# Reading a charged patch: an antibody Fv against a cupin domain

How does a binder grip a surface where acidic and basic side chains sit close together, with small, nonpolar residues between them? Each charge needs an opposite partner, and the nonpolar ground needs side chains that suit it. The target is a bacterial quercetin 2,3-dioxygenase C-terminal cupin domain-containing protein, and the binder is an antibody Fv with a heavy chain (HC) and a light chain (LC). The structures and the binding outcomes in every round are computed predictions, not measurements.

Target sequence: MVPDREGIAPRYEQKTFPDADKRGRLRLVGSSDGRDGSVVIHQDVELFAAILNAGEQVTLPLSTGRKAWLQVVRGTVAMNGQELDVGDGAAIEGEPTLTATAKVDGTEILVFDLP

Starting binder, HC then LC: VH: DVQLQESGPSLVKPSQTLSLTCSVTGDSIKNRGWSWIRKFPGNRLEYMGYVSIAGIPYYNPSLKSRISITRDTSKNQYYLDLNSVTTEDTATYYCANKTGTYWGQGTLVTVSA VL: DIVLTQSPATLSVTPGNSVSLSCRASQSILPFLHWYQQKSHESPRLLIKYASERLSGIPSRFSGSGSGTDFTLSINSVETEDFGMYFCQQADEELRTFGGGTKLEIK

In silico complex, binder last:
């Protein structure tokens, strides 16, 4: 189950969630039940978005048995020590936390919390 | 120290498939995205596409029906296949990492009958 | 698709003088613009990433700036080793694109 980068983050999605809600934090934008104003996804998935300036960091705690996928929409991040550039994605599994630090202003990421 | 080297034919006939190999040393190709770029006579650069860290290819739409970029992590190589070539595909072909900090030397491929 | 337009196509300069090379994007992409140099018979060399970040080993006479859709590469006091082609590249999307290039040549 690998997210299709081209189908996940169309530029149009930004019309649903203001940039201010995503600035400096992981904003929940998709979930199975639509909680916190998120879009309903008919799968066991939570989707988060963040817009980060250089040096800003976000974290996502992972429940036991779950995985995460980080997708870079714009810019560059370090995710748990691995540098990812626009269009890159990477999985985290078997760790308690996903940590992402932006390397350039205006970096935009999506994070999937997956079964 | 990461190094890239292109290899393959210097002459290809029209309608055939152009196949190039990029050999990478100094890093595992699993750690980065990897691109193919070409320079036409007249000094125009075209970004042809790349294969991501996850092994997912992305192609320039102008080439989408003809291009394939693949990798073999056991050989630390990645590949370009361009089908149905014409003389307009004559160019110098470069391999590079996606962020553009490492480049091969380039290989001139001429498409001619 | 993001289109990059570079101007002028050719720029003639006497060594010691300063120049500016222009790259205009079809949509706002700041800071996601890179600059490359390519000399004859060499591979492209990344000079500036993200509009203004000079790579290690690049002389300080090279600098970059940007405003909305307009990006500039400046070379203060051009040296003879600087002549060649200069390309901008957008990094706003996963599929990169290059500008048409500016040839910097001796006057």
């Amino acid at each position: 189950m690998v997210p299709d980068r081209e189908g996940i983050a169309p530029r149009y999605e930004q019309k649903t969630f203001p940039d201010a809600d995503k600035r400096g934090r992981l904003r929940l934008v998709g979930s199975s039940d639509g909680r916190d104003g998120s879009v309903v996804i008919h799968q066991d998935v939570e989707l988060f978005a963040a817009i980060l300036n250089a040096g800003e960091q976000v974290t996502l705690p992972l429940s036991t048995g779950r995985k995460a996928w980080l997708q870079v929409v714009r810019g560059t991040v370090a995710m748990n020590g691995q540098e990812l550039d626009v269009g890159d994605g990477a999985a985290i599994e078997g760790e308690p936390t996903l940590t992402a630090t932006a390397k350039v202003d205006g970096t935009e990421i999506l994070v999937f919390d997956l079964p | 120290d990461v190094q890239l080297q292109e290899s393959g034919p210097s002459l290809v006939k029209p309608s055939q498939t152009l196949s190039l190999t990029c050999s990478v040393t100094g890093d595992s190709i699993k750690n980065r995205g990897w691109s193919w770029i070409r320079k036409f006579p007249g000094n125009r650069l075209e970004y042809m596409g790349y294969v991501s860290i996850a092994g997912i290819p992305y192609y320039n739409p102008s080439l989408k029906s003809r291009i394939s970029i693949t990798r073999d992590t056991s050989k630390n190589q990645y590949y370009l296949d361009l089908n149905s070539v014409t003389t307009e595909d004559t160019a110098t072909y470069y391999c590079a990492n996606k962020t553009g900090t490492y480049w091969g030397q380039g290989t001139l491929v001429t498409v001619s009958a | 698709d993001i289109v990059l337009t570079q101007s002028p196509a050719t720029l003639s300069v006497t060594p010691g003088n300063s120049v500016s090379l222009s790259c205009r994007a079809s949509q706002s992409i700041l800071p996601f613009l890179h600059w490359y140099q390519q000399k004859s018979h060499e591979s492209p060399r990344l000079l500036i990433k993200y509009a203004s970040e000079r790579l290690s080993g690049i002389p300080s006479r090279f600098s970059g700036s940007g405003s909305g859709t307009d990006f500039t590469l400046s070379i203060n006091s051009v040296e003879t080793e600087d002549f060649g082609m200069y390309f901008c590249q957008q990094a706003d999307e996963e599929l990169r694109t290059f500008g048409g290039g500016t040839k910097l040549e001796i006057k």

Residues are numbered sequentially along each chain. In the starting model, HC Lys98 forms a salt bridge with target Asp88, and its side chain hydrogen-bonds to the backbone of Val86. LC Arg96 pairs with Asp85, and LC Asp92 with Arg74. LC Tyr50 hydrogen-bonds to Thr76 and lies against Val104. LC Phe32 covers Arg74, Gly75, Val104 and Gly106, while HC Ile53 rests on Asp88 and HC Thr99 on Asp85. Each round edits the best design so far.

## 1. HC Ile56Tyr, LC Glu94Pro

Q: HC Ile56, in CDR-H2, has no steady target contact. LC Glu94, in CDR-L3, lightly touches target Val86 and Gly87. What happens when they become tyrosine and proline?

A: The pair ranks higher, and both edits carry forward. LC Pro94 now packs against Val86 and Gly87, HC Tyr56 still finds no steady contact, and HC Lys98 loses its salt bridge with Asp88. An uncharged proline probably suits this nonpolar spot better than glutamate, though the round doesn't separate the edits.

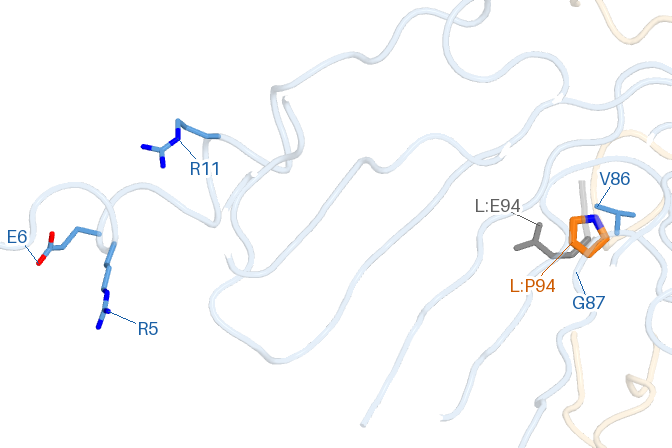
Close-up of LC Glu94Pro, with the old side chain gray, the new one orange and target residues, including Val86 and Gly87, blue. These views use one predicted model apiece and draw its polar contacts as dashes; the text follows the consensus of the predictions, so the two can differ.

## 2. HC Ile53Pro, LC Ile29Ser, LC Glu93Gln, LC Arg96Phe

Q: HC Ile53 (CDR-H2) packs on Asp88, and LC Arg96 (CDR-L3) holds a salt bridge with Asp85. LC Ile29 (CDR-L1) and LC Glu93 (CDR-L3) only graze Arg74 and Val86. Can all four change together?

A: This version ranks far lower and is set aside. The model finds no dependable arrangement of the two proteins, so there are no new contacts to read. Losing the positive charge opposite Asp85 may contribute, but four edits share the result.

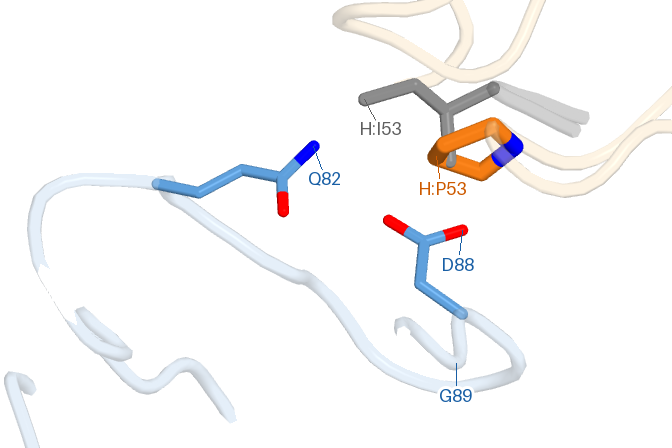
Close-up of HC Ile53Pro, with target Gln82, Asp88 and Gly89.

## 3. HC Ile53Asn, LC Tyr50Leu

Q: HC Ile53 still rests on Asp88. LC Tyr50, in CDR-L2, hydrogen-bonds to Thr76 and packs on Val104. What do asparagine and leucine do in their places?

A: In silico, the double edit underperforms by a wide margin, and the best design so far stands. Its binding mode is too uncertain to give contacts. Leucine's side chain cannot hydrogen-bond to Thr76, which is one plausible cost, but the effect of each edit remains unknown.

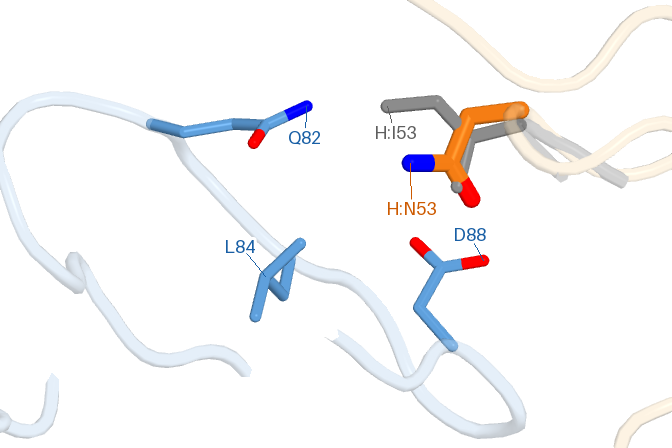
Close-up of HC Ile53Asn, laid onto the earlier design's pose, with target Gln82, Leu84 and Asp88.

## 4. LC Asp92Glu

Q: LC Asp92, in CDR-L3, forms a salt bridge with Arg74. Does glutamate, with the same charge on a longer side chain, do as well?

A: It ranks lower, so aspartate stays. The salt bridge with Arg74 survives, but neighboring LC Phe32 no longer packs on Gly106. The extra length may disturb the fit nearby, even with the charge pairing intact.

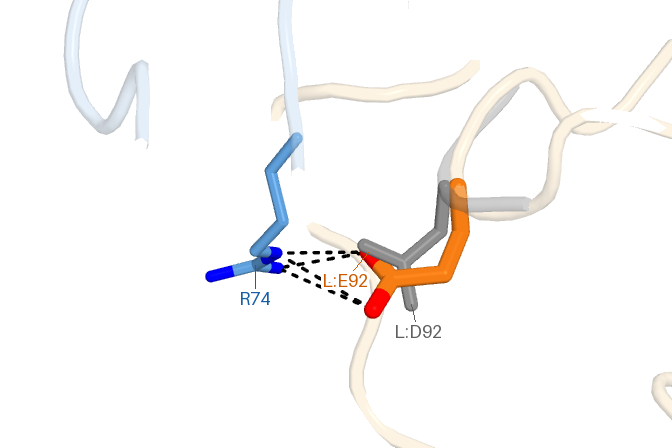
Close-up of LC Asp92Glu beside target Arg74.

## 5. HC Tyr56Asn, HC Thr99Ser, LC Pro31Lys, LC Asp92Leu

Q: HC Tyr56 has no steady contact, HC Thr99 (CDR-H3) packs on Asp85, and LC Pro31 (CDR-L1) brushes Val104 and Asp105. LC Asp92 pairs with Arg74. What is the combined effect of these edits?

A: The set is predicted to destabilize the complex, and none of it is kept. LC Leu92 packs on Arg74 but cannot form a salt bridge, a likely loss. HC Ser99 touches Asp85 only lightly, while HC Asn56 and LC Lys31 have no steady contact. The shares of blame can't be divided.

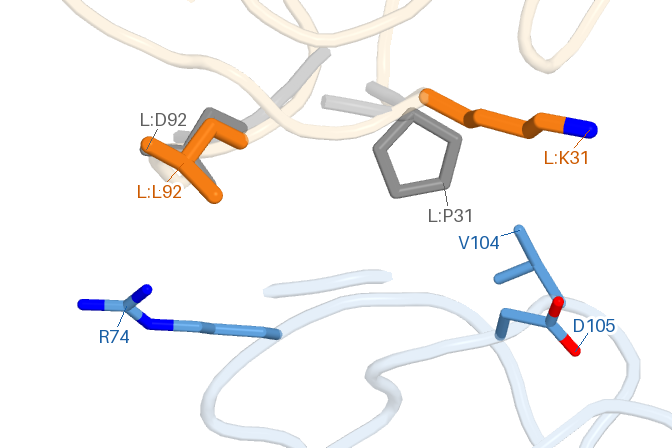
Close-up of LC Asp92Leu and LC Pro31Lys, with target Arg74, Val104 and Asp105.

## 6. HC Ser52Tyr, HC Ile53Phe

Q: These CDR-H2 neighbors both meet Asp88, Ser52 lightly and Ile53 more firmly. Is there room for two aromatic rings?

A: The pair ranks far lower, leaving the best design so far unchanged. No trustworthy interface emerges from the model. Crowding by the larger side chains is a reasonable guess, but neither edit is tested alone.

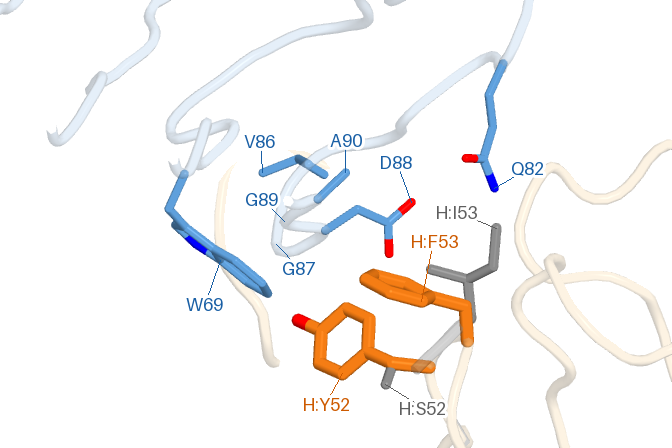
Close-up of HC Ile53Phe and HC Ser52Tyr, laid onto the earlier design's pose, with target residues including Trp69, Gln82 and Asp88.

## 7. HC Lys98Ile, LC Phe32Leu, LC Tyr50Asp, LC Asp92Glu

Q: HC Lys98, in CDR-H3, now pairs with Asp85 while its side chain hydrogen-bonds to the Val86 backbone. LC Phe32 (CDR-L1) covers Arg74, Gly75, Val104 and Gly106. LC Tyr50 holds Thr76 and Val104, and LC Asp92 holds Arg74. What if all four are replaced?

A: The result is a steep predicted destabilization, and the edits are dropped. The two partners have no reliable placement. Isoleucine cannot supply lysine's positive charge to Asp85, which probably hurts, though three other edits are also in play.

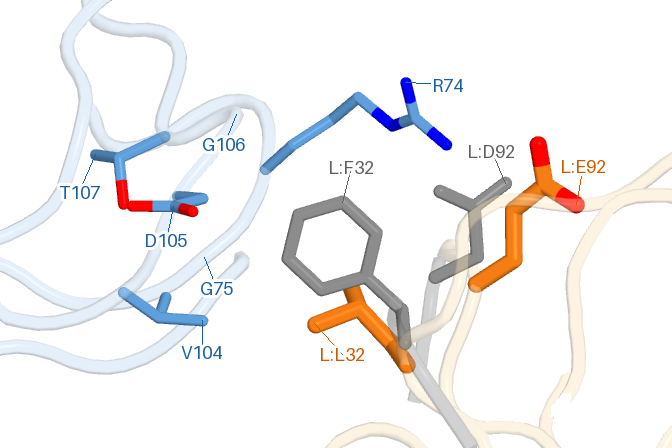
Close-up of LC Phe32Leu and LC Asp92Glu, laid onto the earlier design's pose, with target residues including Arg74, Gly75 and Val104.

## 8. HC Ser52Asn

Q: HC Ser52 lightly touches Asp88. Does a somewhat larger polar side chain improve on it?

A: Asparagine ranks lower, and serine remains. HC Asn52 touches both Gly87 and Asp88, but only lightly. The contacts give no clear reason for the drop.

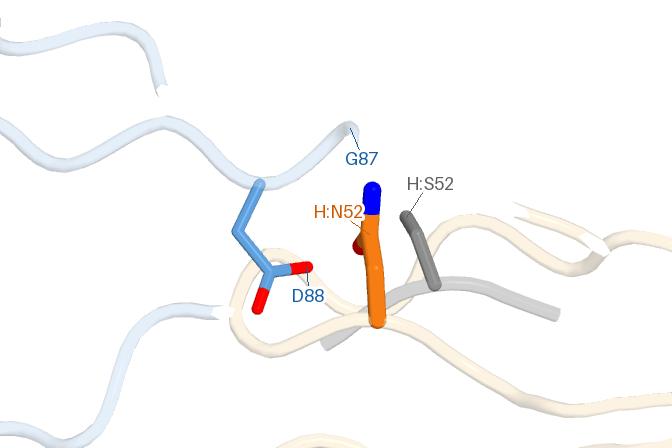
Close-up of HC Ser52Asn, with target Gly87 and Asp88.

## 9. LC Ile29Tyr, LC Phe32Asp, LC Tyr50Phe, LC Pro94Ser

Q: LC Ile29 grazes Arg74, LC Phe32 covers Arg74, Gly75, Val104 and Gly106, and LC Pro94 packs on Val86 and Gly87. LC Tyr50 hydrogen-bonds to Thr76 and packs on Val104. How does the light chain fare with all four edited?

A: It underperforms badly in silico, and the best design so far holds its place. The predicted docking is too unsure to describe. Phenylalanine at position 50 lacks the hydroxyl needed to hydrogen-bond with Thr76, a possible part of a shared effect.

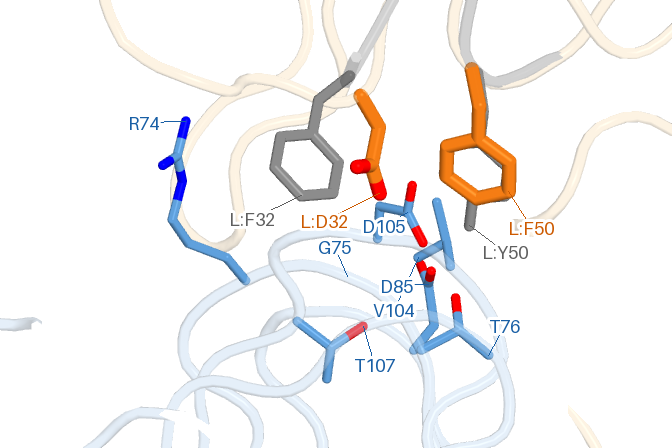
Close-up of LC Phe32Asp and LC Tyr50Phe, laid onto the earlier design's pose, with target residues including Arg74, Thr76 and Val104.

## 10. HC Ser52Ala, LC Leu30Tyr, LC Asp92Glu, LC Glu93Lys

Q: HC Ser52 lightly touches Asp88, LC Leu30 (CDR-L1) has no steady contact, LC Asp92 pairs with Arg74, and LC Glu93 grazes Val86. What does this combination do?

A: It outperforms the best design so far in silico, and all four edits carry forward. LC Glu92 keeps the salt bridge with Arg74, HC Ala52 and LC Lys93 touch their old neighbors lightly, and LC Tyr30 has no steady contact. Elsewhere, HC Tyr56 packs on Arg5 and HC Lys98 gains a salt bridge with Asp88. That added charge pairing may help, but no single edit can claim the gain.

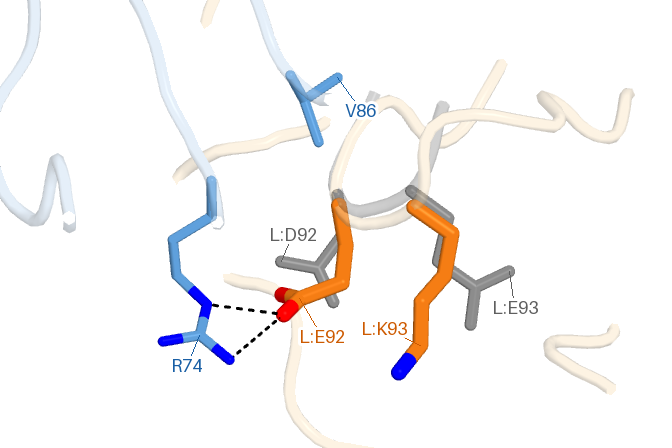
Close-up of LC Asp92Glu and LC Glu93Lys, with target Arg74 and Val86.

## 11. HC Lys98Tyr

Q: HC Lys98 now forms salt bridges with both Asp85 and Asp88, packs on Asp85, and hydrogen-bonds through its side chain to the Val86 backbone. Can tyrosine take over?

A: Tyrosine ranks far lower, so lysine stays. With this edit, the model cannot say with any assurance how the proteins meet. The likely reason is charge: neutral tyrosine cannot form salt bridges with the two aspartates.

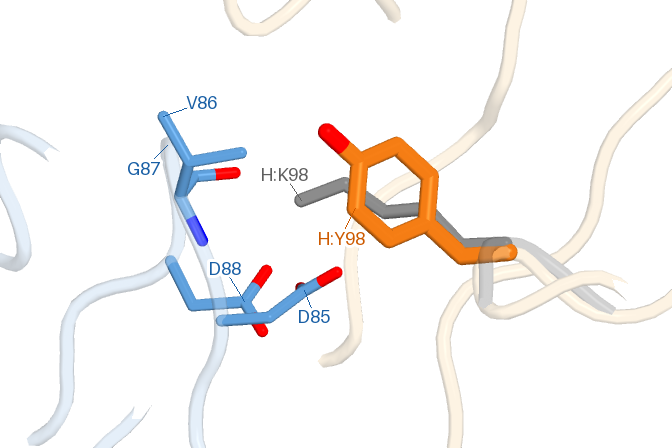
Close-up of HC Lys98Tyr, laid onto the earlier design's pose, with target Asp85, Val86, Gly87 and Asp88.

## 12. HC Tyr58Glu

Q: HC Tyr58, in CDR-H2, has no steady target contact. Does it matter if it becomes glutamate?

A: The edit ranks far higher and carries forward. HC Glu58 also has no steady contact, but HC Ile53 now packs on Gln82 and Leu84, and its backbone hydrogen-bonds to Asp88. HC Tyr56 gives up its packing on Arg5. The benefit appears to be indirect; the contacts don't show how glutamate brings it about.

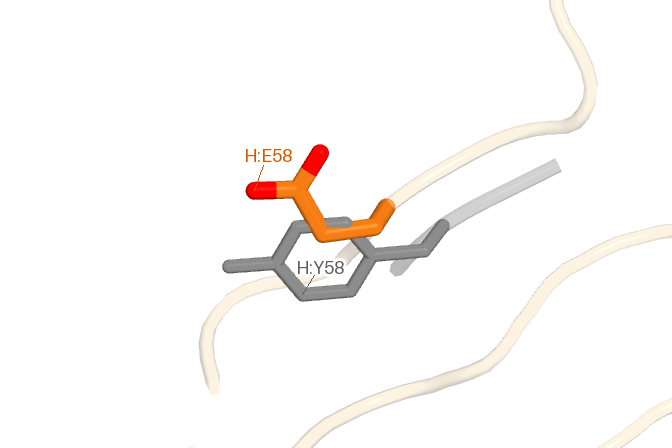
Close-up of HC Tyr58Glu, where no target residue is close enough to be drawn.

## 13. HC Tyr56Asp, HC Lys98Leu, LC Phe32Tyr, LC Glu92Thr

Q: HC Tyr56 now packs on Trp69, hydrogen-bonds to Gln71, and reaches the backbones of Gly87 and Gly89 with its side chain. HC Lys98 pairs with Asp85 and Asp88 and bonds to the Val86 backbone. LC Phe32 packs on Arg74, Gly75 and Gly106, and LC Glu92 pairs with and packs on Arg74. Does the interface tolerate all four edits?

A: The complex is predicted to be strongly destabilized, and the previous residues stay. No dependable contacts can be listed. Leucine and threonine remove charges that had opposite partners, a probable cost within a bundle that can't be untangled.

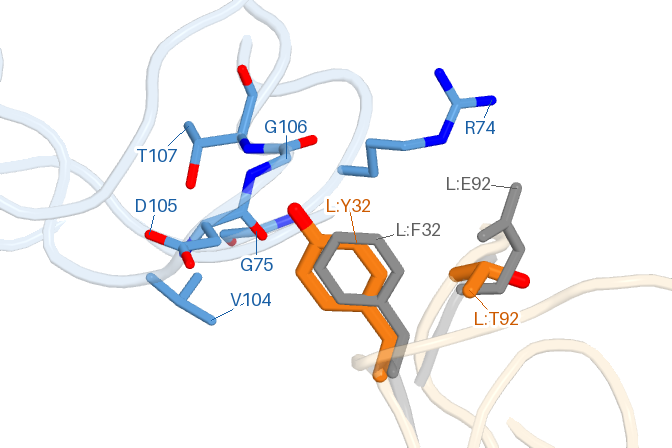
Close-up of LC Phe32Tyr and LC Glu92Thr, laid onto the earlier design's pose, with target residues including Arg74, Gly75 and Gly106.

## 14. LC Phe32Trp

Q: LC Phe32 packs on Arg74, Gly75 and Gly106. Is a bigger aromatic side chain better here?

A: Tryptophan ranks far lower, and phenylalanine stays. LC Trp32 covers the same three residues plus Val104, yet HC Lys98 loses its salt bridge with Asp88. The added bulk may shift the fit enough to cost that pairing.

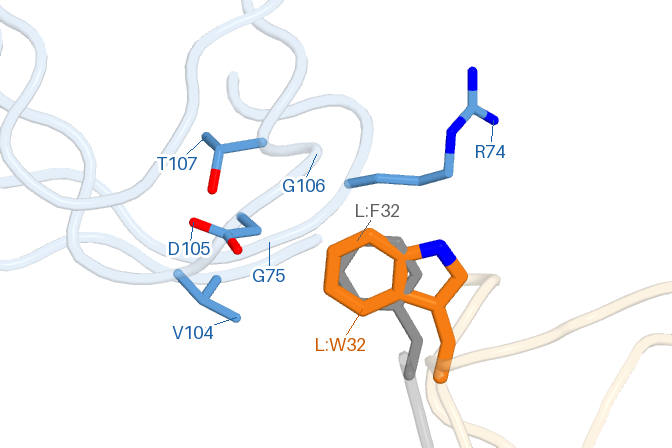
Close-up of LC Phe32Trp, with target residues including Arg74, Gly75, Val104 and Gly106.

## 15. LC Glu53Asp

Q: LC Glu53, in CDR-L2, lightly touches Lys103 and Val104. What does a shorter acid do?

A: Almost nothing: the two versions rank about level, and glutamate is retained. LC Asp53 has no steady contact, consistent with its shorter reach, while HC Tyr56 gains packing on Val2.

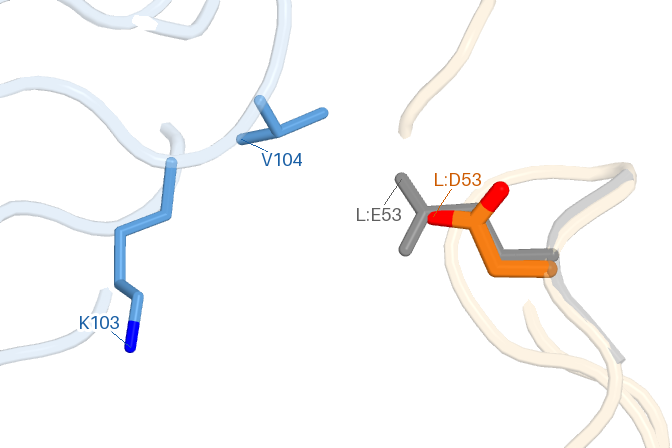
Close-up of LC Glu53Asp, with target Lys103 and Val104.

## 16. LC Tyr50Asp

Q: LC Tyr50 hydrogen-bonds to Thr76 and packs on Val104. Can a small acid replace it?

A: Aspartate ranks lower, so tyrosine stays. LC Asp50 still packs on Val104 but loses the hydrogen bond to Thr76, a likely cost. LC Tyr30 gains packing on Arg74 and LC Phe32 on Val104, but LC Lys93 now sits close to Arg74, a like charge.

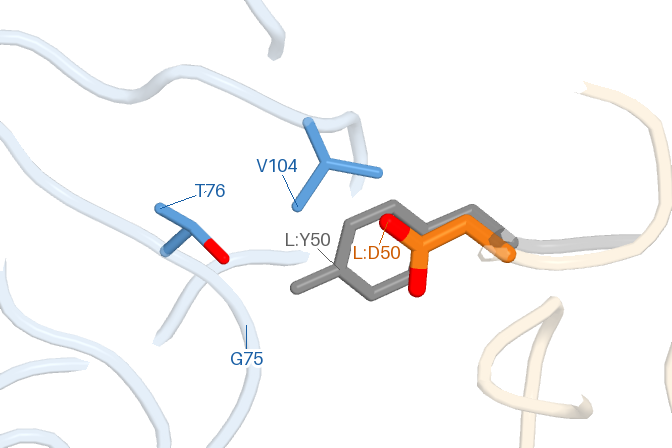
Close-up of LC Tyr50Asp, with target Gly75, Thr76 and Val104.

## 17. LC Phe32Asn

Q: LC Phe32 still packs on Arg74, Gly75 and Gly106. What if a small polar side chain takes its place?

A: The ranking hardly moves, and the best design so far keeps phenylalanine. LC Asn32 only lightly touches Arg74 and Gly75, as its smaller size would suggest, while HC Ala54 gains packing on Trp69. That new contact may offset some of the loss.

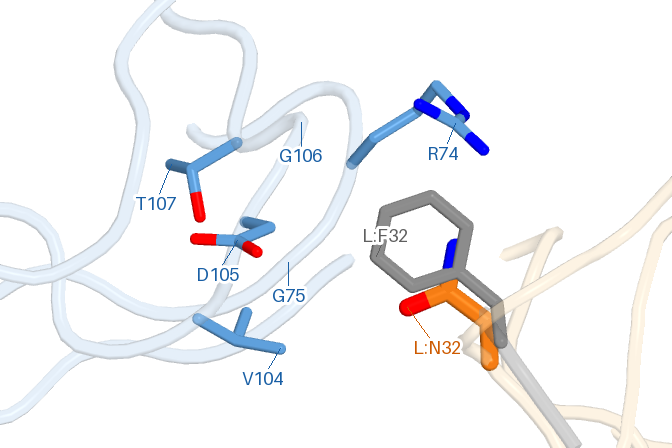
Close-up of LC Phe32Asn, with target residues including Arg74, Gly75 and Gly106.

## The final design

The overall best is the design from round 12, predicted to rank far above the start. It carries HC Ser52Ala, Ile56Tyr and Tyr58Glu, with LC Leu30Tyr, Asp92Glu, Glu93Lys and Glu94Pro.

Final binder, HC then LC: VH: DVQLQESGPSLVKPSQTLSLTCSVTGDSIKNRGWSWIRKFPGNRLEYMGYVAIAGYPEYNPSLKSRISITRDTSKNQYYLDLNSVTTEDTATYYCANKTGTYWGQGTLVTVSA VL: DIVLTQSPATLSVTPGNSVSLSCRASQSIYPFLHWYQQKSHESPRLLIKYASERLSGIPSRFSGSGSGTDFTLSINSVETEDFGMYFCQQAEKPLRTFGGGTKLEIK

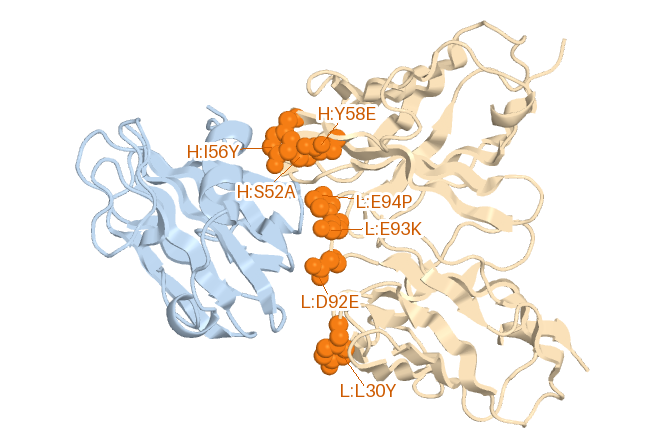
The whole final complex, with the target pale blue, the binder pale orange and side chains that differ from the start as orange spheres.

## What this target wants from a binder

The predictions favor matching charges first. HC position 98 wants lysine, facing Asp85 and Asp88: tyrosine alone ranks far lower, and bundles with isoleucine or leucine also fall. LC position 92 wants an acid for Arg74. Glutamate ranks below aspartate when tested alone but belongs to a later winning bundle, so the better length depends on context. LC Arg96 pairs with Asp85, though its replacement is tested only in a bundle.

LC position 50 favors tyrosine, which reaches Thr76 and Val104. HC position 53 appears to suit isoleucine, and HC position 56 tyrosine, but their replacements are never tested alone. LC Pro94 fits beside Val86 and Gly87, with the same caution.

Avoid excess bulk at LC position 32: tryptophan ranks far lower, while asparagine roughly matches phenylalanine. At HC position 52, asparagine alone ranks lower, and small alanine is part of a winning set. Finally, don't ignore residues outside the contact area: HC Glu58 touches nothing steadily, yet brings a large predicted gain.